The target is a lysozyme inhibitor LprI-like N-terminal domain-containing protein from Marinobacter.

Target sequence: MITLSRVIRPFAFLSITLTSVACQAIDNPDAPNYLDAFQSEASAYEQAIFEESQTTSDSMEAYREYIAFLEDELVKASSALAEELSASEKDVFEKSQSAWEAYQEAEKVFVSRVWTPQNFGSSSPFSRLAFYADVLRSRVELLQKYRLQF

Starting nanobody, numbered sequentially along the chain: EVQLVESGGGLVQPGGSLRLSCAASGFTVSSFAIAWFRQAPGKEREGVSGIIIVEGSTYYADSVKGRFTISSDNAKNTVYLQMNSLRPEDTAVYYCARLVLYLLDILDELDFIYWGKGTLVTVSS

A model of the two together, with the target as the first chain:
């Protein structure tokens, strides 16, 4: 049996093509690619942690720098997105931010209680830092994706 | 723009008292662990006291237990160190610092990311 999507549904392929055109509108050549810029910088911090650090002290310093970067990027991305919003849209966005802050607070408690030296040995501090960095990075990436629509 | 600003240091006679303040901005103190460190002239920096506000947990170095009390005022986003029965060996620059996460059973300066500028405490006749 041939696939129905290849032969029978020419309008479905045209719909897919229209979706492709909408994706190109996001990459306005006059607008910065906020997501690529952030990901490039974040990857450099991760490279410093996982590929360039040689001691426990080096790794902890690199994590401190990475988390400071992510926390600063979160504030900047959130503020920049809010600049694109009307007053009523800002109110809804503030509720989204408050819910995310409550979520990340609960995640910090969870990872701090579970990834202990008793449960996971000497690797547990790095696991906790890695999980916290993941939560921060994921939120910054989503905010930058929103900004690309404007 | 995470900042920690210490205040309340000064000159005090032995047996006297001081209260140090650590005013935080750029983060909520109840979301992190906060600790006080001190460095005396010619000595290595050492942990003094720490607090995990969400747990209500406090920690003290043996040299200060019973004399120092750490507390917080979350409405003011501030952590305090009440220092009583001060001794000349308490003379140091006192720093507050923020841990990344809530685990304070390791009061090692490697676990802290943000440091204040310090406030000088001098205990002398």
């Amino acid at each position: 049996m041939i696939t129905l999507s290849r032969v029978i549904r020419p309008f479905a392929f045209l719909s897919i093509t229209l979706t492709s055109v909408a994706c190109q509108a996001i990459d306005n050549p006059d607008a910065p690619n906020y997501l690529d810029a952030f990901q490039s910088e974040a990857s450099a911090y991760e490279q410093a942690i996982f590929e360039e650090s040689q001691t426990t002290s080096d790794s902890m310093e690199a994590y401190r720098e990475y988390i400071a970067f992510l926390e600063d990027e979160l504030v900047k991305a959130s503020s920049a997105l809010a600049e694109e919003l009307s007053a009523s849209e800002k109110d809804v966005f503030e509720k989204s931010q408050s819910a995310w802050e409550a979520y990340q607070e609960a995640e910090k408690v969870f990872v701090s209680r579970v990834w202990t030296p008793q449960n996971f040995g000497s690797s547990s501090p790095f696991s906790r830092l890695a999980f916290y960095a993941d939560v921060l990075r994921s939120r910054v990436e989503l905010l930058q994706k929103y900004r690309l629509q404007f | 723009e995470v900042q920690l600003v210490e205040s309340g240091g000064g000159l005090v006679q032995p047996g006297g008292s001081l209260r140090l303040s650590c005013a935080a901005s750029g983060f909520t103190v109840s979301s992190f662990a906060i600790a006080w460190f001190r460095q005396a002239p010619g000595k290595e920096r050492e942990g003094v006291s720490g607090i995990i506000i969400v747990e209500g947990s406090t920690y003290y170095a043996d040299s200060v237990k019973g004399r120092f009390t750490i507390s917080s005022d979350n409405a003011k986003n501030t952590v305090y160190l009440q220092m009583n029965s001060l001794r000349p060996e308490d003379t140091a620059v006192y720093y507050c610092a923020r841990l990344v996460l809530y685990l304070l059973d390791i009061l090692d300066e490697l676990d802290f990311i943000y440091w204040g500028k310090g406030t000088l405490v001098t205990v002398s006749s």

Every structure here, and every gain, loss or tie, is a computed estimate rather than a measurement.

The first variant puts alanine in place of Tyr114 in the binder's CDR3, and it is inferior by the score. In the starting design, this tyrosine rests against the target's Ala68 and hydrogen bonds to its Glu71. With alanine, the model cannot place the binder with confidence. A methyl group has neither the ring's surface nor the hydroxyl's reach, which probably explains the loss. The starting design remains the parent sequence, the one on which new changes are made and against which they are judged.

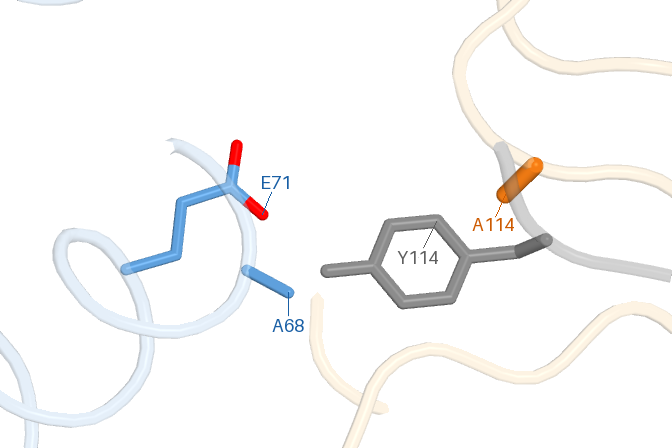
Alanine in place of Tyr114 near the target's Ala68 and Glu71, with the old side chain gray, the new one orange and target residues blue. Throughout, dashed lines are the polar contacts of just the one model drawn; only those that persist from model to model count as bonds in the text.

Next come three changes together: arginine in place of Glu55 in CDR2, and methionine in place of both Leu101 and Tyr102 in CDR3. The score rates this variant inferior. In the parent, Glu55 forms a salt bridge with the target's Arg113, and Leu101 lies against target residues Lys108 and Arg128. Tyr102 hydrogen bonds to the target's Glu105 while touching its Lys108, Val109 and Ser112. No reliable binding mode emerges for the variant. Reversing a charge and removing a hydrogen-bonding ring could each do harm, but this comparison cannot separate the three changes.

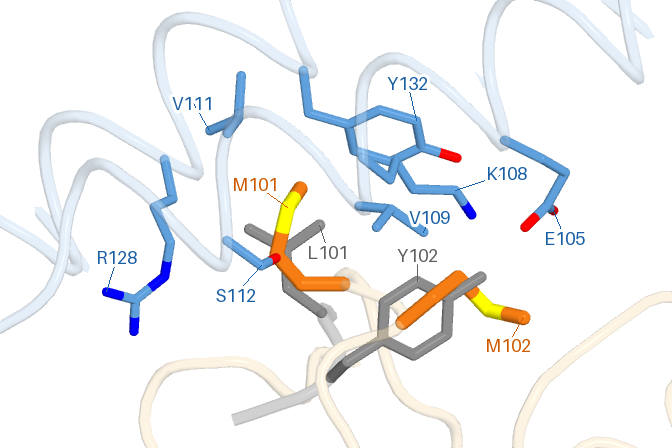
Methionine in place of Tyr102 and Leu101, with the target's Glu105, Lys108, Val109, Val111, Ser112, Arg128 and Tyr132.

Asparagine in place of Arg98, at the base of CDR3, gives a variant that is inferior by the score. The arginine makes a salt bridge with the target's Glu71, and without it the binder's position becomes uncertain. Asparagine is short and neutral, so it is unlikely to reach the carboxylate and cannot complement its charge.

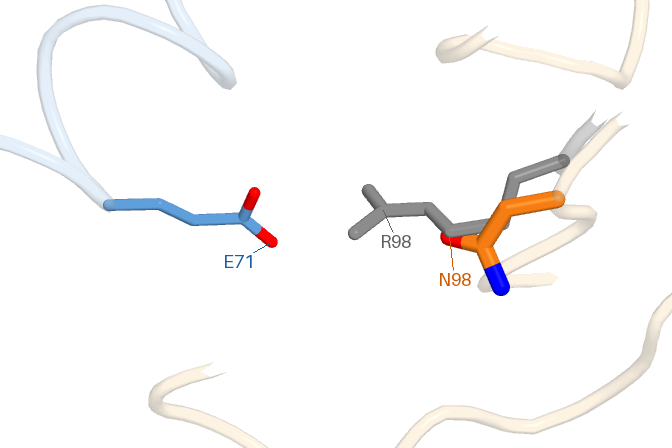
Asparagine in place of Arg98, shown with the target's Glu71.

With phenylalanine in place of Leu101 and threonine in place of Leu103, both in CDR3, the variant is about level with the parent sequence. The new ring gives up leucine's contact with the target's Lys108, keeps Arg128, and reaches Val111, Leu129 and Tyr132. Position 103 only grazes the target with either side chain, and the backbone of the binder's Tyr102 gains a hydrogen bond to the target's Ser112. There seems to be room for a larger hydrophobic group at 101, but the added contacts bring no net benefit, and neither change is kept.

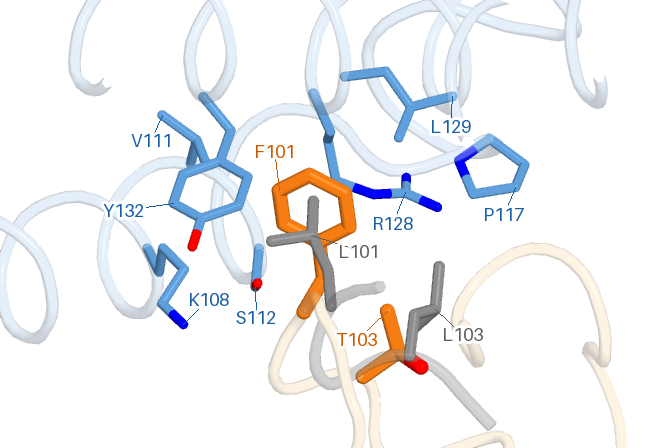
Phenylalanine in place of Leu101 and threonine in place of Leu103, with target residues including Val111, Arg128, Leu129 and Tyr132.

Lysine in place of Arg98 is inferior by the score. The positive charge survives, yet the model no longer settles on a complex in which to pair it with the target's Glu71. Taken with the asparagine result, this suggests that charge alone is not enough. Arginine reaches slightly farther, and its flat guanidinium group can engage both oxygens of a carboxylate at once.

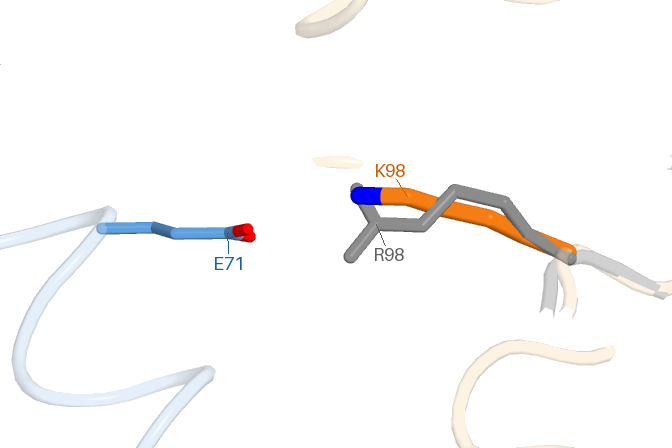
Lysine in place of Arg98 beside the target's Glu71, with the variant laid onto the earlier design's pose.

Another variant combines asparagine in place of Ser31 in CDR1 with threonine in place of Leu103 and phenylalanine in place of Tyr114. By the score, it is superior. Ser31 only brushed the target's Glu105 and Lys108, whereas Asn31 hydrogen bonds to its Ser98, backbone included, and to Glu101, and sits against Glu101 and Ala102. An amide that both donates and accepts hydrogen bonds suits this polar stretch of helix. Thr103 has no consistent contact, and Phe114 still touches the target's Glu71 but loses the hydrogen bond.

Elsewhere, the binder's Phe32 now meets the target's Glu101, and the backbones of its Ala33 and Leu99 hydrogen bond to the target's Glu105 and Lys108, respectively. Asn31 is a plausible source of the gain, though it is not tested alone. All three changes pass into the new parent sequence.

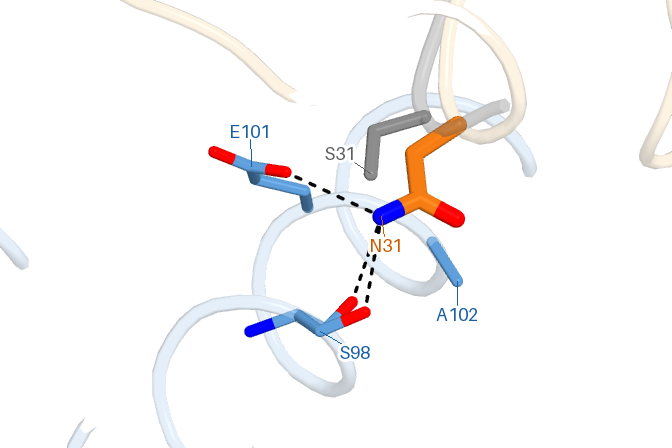
Asparagine in place of Ser31 with the target's Ser98, Glu101 and Ala102, the old binder laid onto the new pose.

Putting asparagine in place of Phe32, valine in place of Tyr102 and methionine in place of Phe114 makes a far inferior variant by the score. Three aromatic rings go at once: Phe32 from the target's Glu101 and Gln104, Tyr102 from its site between Glu105 and Ser112, and Phe114 from Glu71. The resulting complex is too uncertain to interpret. Lost contact surface is a likely cause, although no single ring can be blamed.

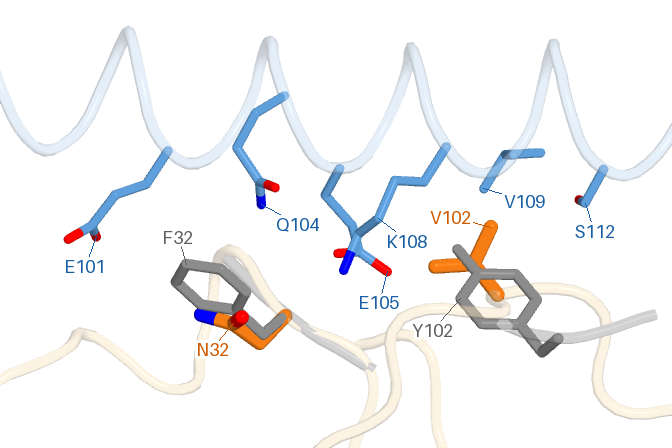
Valine in place of Tyr102 and asparagine in place of Phe32, laid onto the earlier design's pose with the target's Glu101, Gln104, Glu105, Lys108, Val109 and Ser112.

Valine in place of Ile113 in the binder's CDR3 is superior by the score. Neither side chain keeps a contact with the target, so local contacts do not explain the result. The new ones appear in CDR2, where Ile52 meets the target's Val109 and Val54 meets its Ala102. Trimming one carbon may let the loops settle a little differently. Val113 joins the parent sequence.

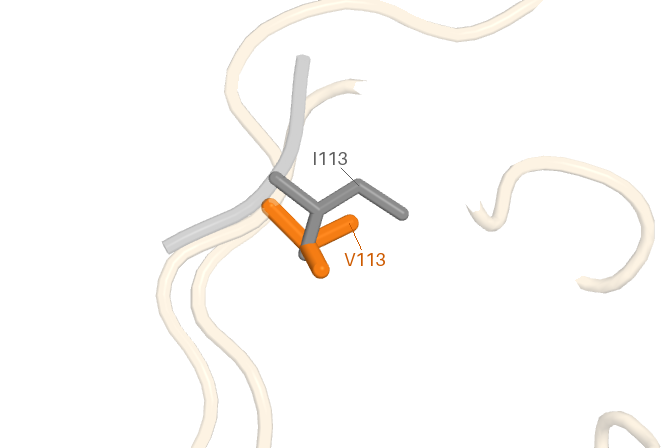
Valine in place of Ile113, with no target residue close enough to be drawn.

Leucine in place of Thr28 and serine in place of Asn31 in CDR1, together with threonine in place of Val54 in CDR2, score as far inferior. Thr28 has only a glancing contact with the target's Glu101, but Asn31 holds the hydrogen bonds to Ser98 and Glu101, and Val54 leans on Ala102 and Glu105. The variant finds no convincing placement. Serine may be too short to replace the amide, and threonine puts a hydroxyl where a methyl group was, but their effects are entangled.

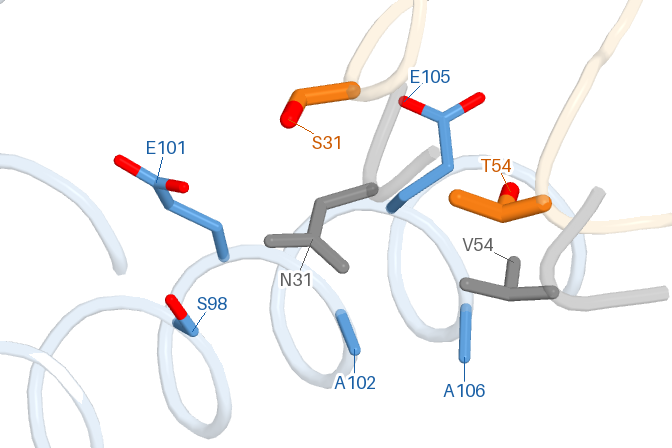
Serine in place of Asn31 and threonine in place of Val54, with the target's Ser98, Glu101, Ala102, Glu105 and Ala106.

In CDR3, one variant has glutamine in place of Thr103, lysine in place of Asp111 and tyrosine in place of Phe112. It is far inferior by the score. In the parent, Thr103 skims the target's Ser112 and Arg128, the backbone of Asp111 hydrogen bonds to its Arg64, and Phe112 nestles against Arg64 and Leu129. The model loses confidence in the docking. Lysine could be repelled by Arg64, and tyrosine's hydroxyl could be unwelcome near Leu129, though neither idea is tested separately.

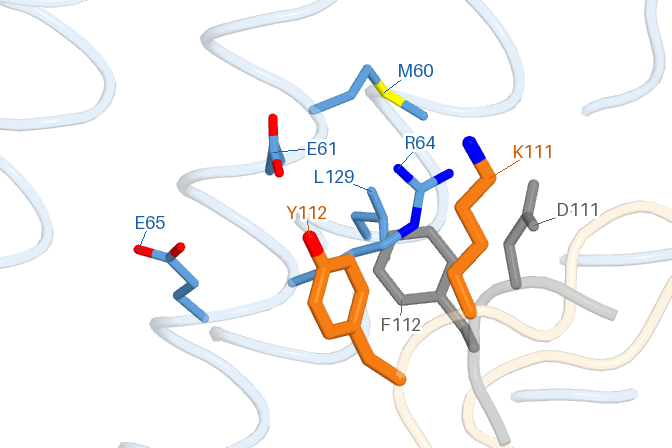
Tyrosine in place of Phe112 and lysine in place of Asp111, with the target's Met60, Glu61, Arg64, Glu65 and Leu129.

Arginine in place of Glu55, this time on its own, is far inferior by the score. The glutamate lies against the target's Val109 and forms the salt bridge with its Arg113. With arginine there, no dependable complex is predicted. The simplest reading is that an attraction has become a repulsion, which also fits the earlier variant containing this change.

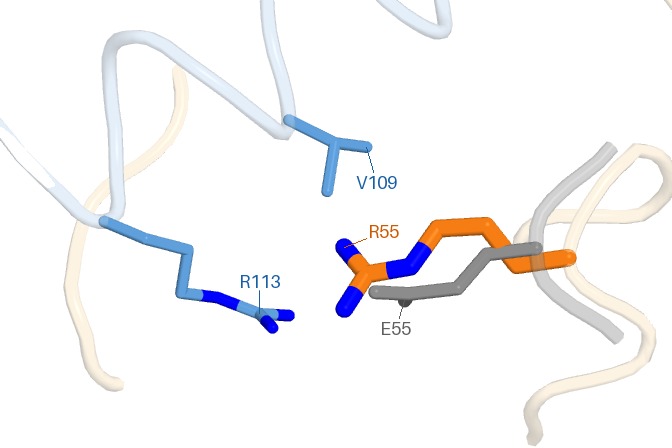
Arginine in place of Glu55 near the target's Val109 and Arg113, with the variant laid onto the earlier design's pose.

With tyrosine in place of Asn31, tryptophan in place of Phe32 and methionine in place of Leu99, the score marks the variant as far inferior. The changes affect Asn31's hydrogen bonds, Phe32's contact with the target's Glu101, and the CDR3 residue whose backbone bonds to the target's Lys108. The binder's placement is left unresolved. Two enlarged neighbors may crowd CDR1 against the helix, although the methionine could contribute too.

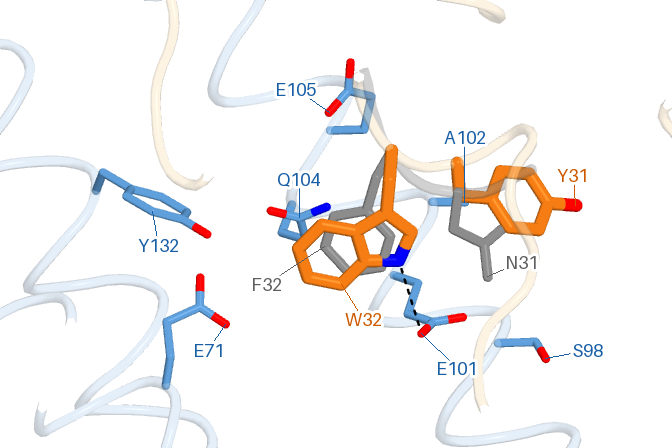
Tyrosine in place of Asn31 and tryptophan in place of Phe32, with target residues including Ser98, Glu101, Ala102, Gln104 and Glu105.

Tryptophan in place of Phe112, paired with tyrosine in place of Phe114, proves superior by the score. Trp112 keeps phenylalanine's contacts with the target's Arg64 and Leu129 and extends to Tyr63 and Ile67, a largely hydrophobic patch well suited to a broad indole ring. Phe114 no longer holds a stable contact in the parent, while the restored tyrosine touches the target's Glu71 and hydrogen bonds to it again. Either change or both could account for the gain, and both enter the parent sequence.

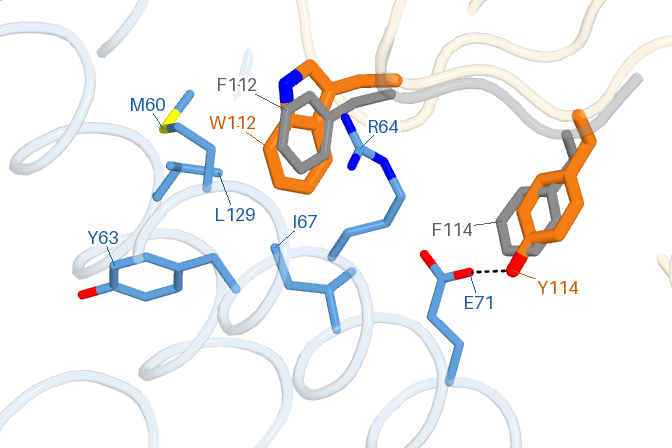
Tryptophan in place of Phe112 and tyrosine in place of Phe114, with the target's Met60, Tyr63, Arg64, Ile67, Glu71 and Leu129.

A variant carrying leucine in place of Asn31, phenylalanine in place of Val54 and valine in place of Leu101 comes out far inferior by the score. Leucine cannot make the amide's hydrogen bonds, and phenylalanine may be too bulky where Val54 meets the target's Ala102 and Glu105. Valine may fall short of the target's Leu129 and Tyr132, which Leu101 now touches. With no trustworthy structure for the variant, these remain possibilities.

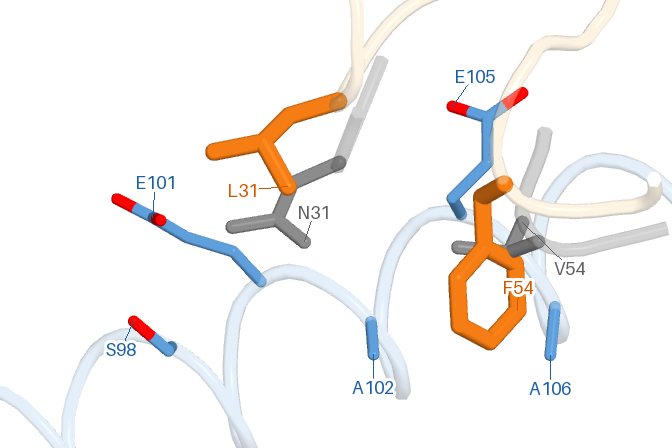
Leucine in place of Asn31 and phenylalanine in place of Val54, with the target's Ser98, Glu101, Ala102, Glu105 and Ala106.

Aspartate in place of Leu101 is far inferior by the score. It forms a salt bridge with the target's Arg128 but gives up leucine's contacts with Leu129 and Tyr132. The binder's Val100 gains a contact with the target's Ile67 while losing its backbone hydrogen bond to Lys108, and Ile52 and Val54 lose their contacts with the target's Val109 and Ala102. The new charge pair apparently cannot repay the lost hydrophobic packing and the wider disturbance.

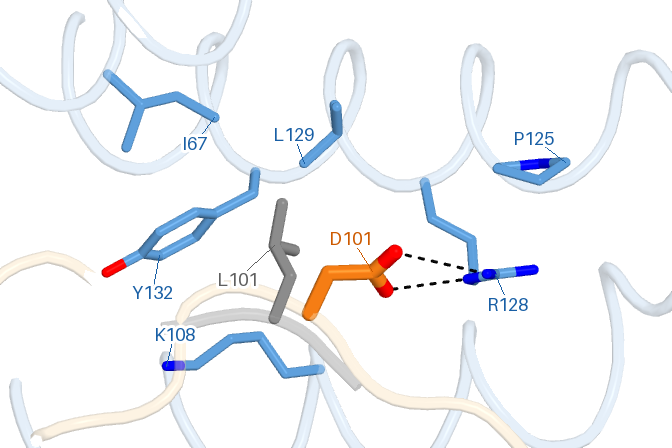
Aspartate in place of Leu101, with the target's Ile67, Lys108, Pro125, Arg128, Leu129 and Tyr132.

Threonine in place of Asn31 and glycine in place of Leu99 yield a variant that the score finds far inferior. The parent's hydrogen bonds from Asn31 to the target's Ser98 and Glu101, and from the Leu99 backbone to its Lys108, give way to an uncertain complex. Threonine lacks the amide's reach, and glycine may loosen CDR3 even though it keeps the backbone atoms. Either could be responsible.

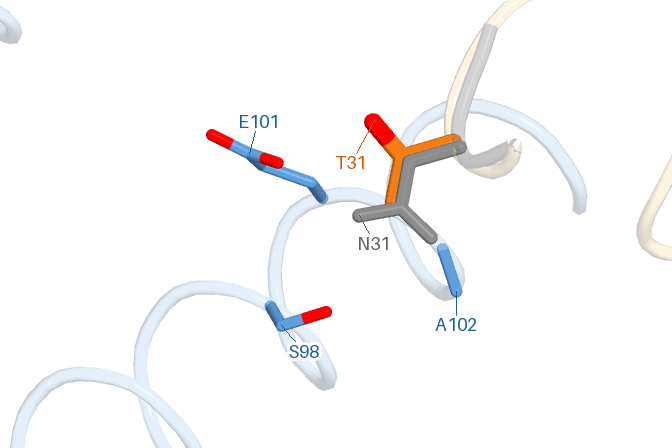
Threonine in place of Asn31 with the target's Ser98, Glu101 and Ala102, the variant laid onto the earlier design's pose.

The best design overall carries Asn31, Thr103, Trp112 and Val113, with Tyr114 back as it began. It is far superior to the starting design by the score, and its predicted interface is moderately confident.

Final sequence: EVQLVESGGGLVQPGGSLRLSCAASGFTVSNFAIAWFRQAPGKEREGVSGIIIVEGSTYYADSVKGRFTISSDNAKNTVYLQMNSLRPEDTAVYYCARLVLYTLDILDELDWVYWGKGTLVTVSS

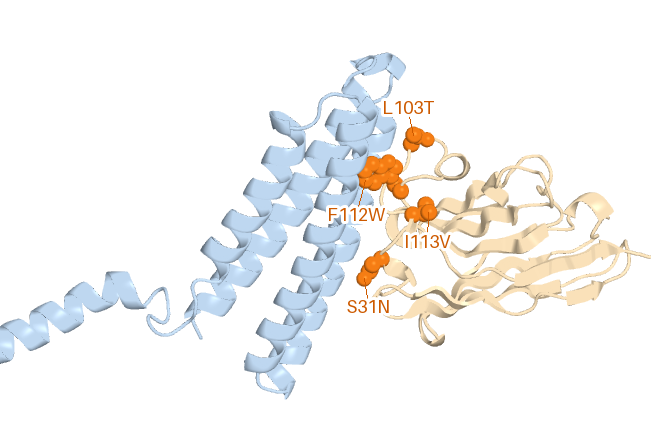
The whole final complex, with the target pale blue, the binder pale orange and side chains that differ from the start as orange spheres.

The predictions favor a binder that meets this helical surface with specific polar partners and well-fitted hydrophobic groups. The clearest preferences, each tested by single changes, are arginine at binder position 98 for the target's Glu71, glutamate at 55 for its Arg113, and a sizeable nonpolar residue at 101 for its Leu129 and Tyr132. Position 114 does best with an aromatic ring, and tyrosine adds a hydrogen bond to Glu71. Valine is preferred to isoleucine at 113, despite making no steady contact.

Evidence from combined changes favors asparagine at 31 for the target's Ser98 and Glu101, and tryptophan at 112 for its Tyr63, Arg64, Ile67 and Leu129. It also supports keeping Phe32, Val54, Leu99 and Tyr102 along the target helix that runs from Ser98 to Arg113. The models argue against a positive charge at 55, lysine or asparagine at 98, alanine at 114 and aspartate at 101, and every variant that gives up Asn31 fares far worse than its parent.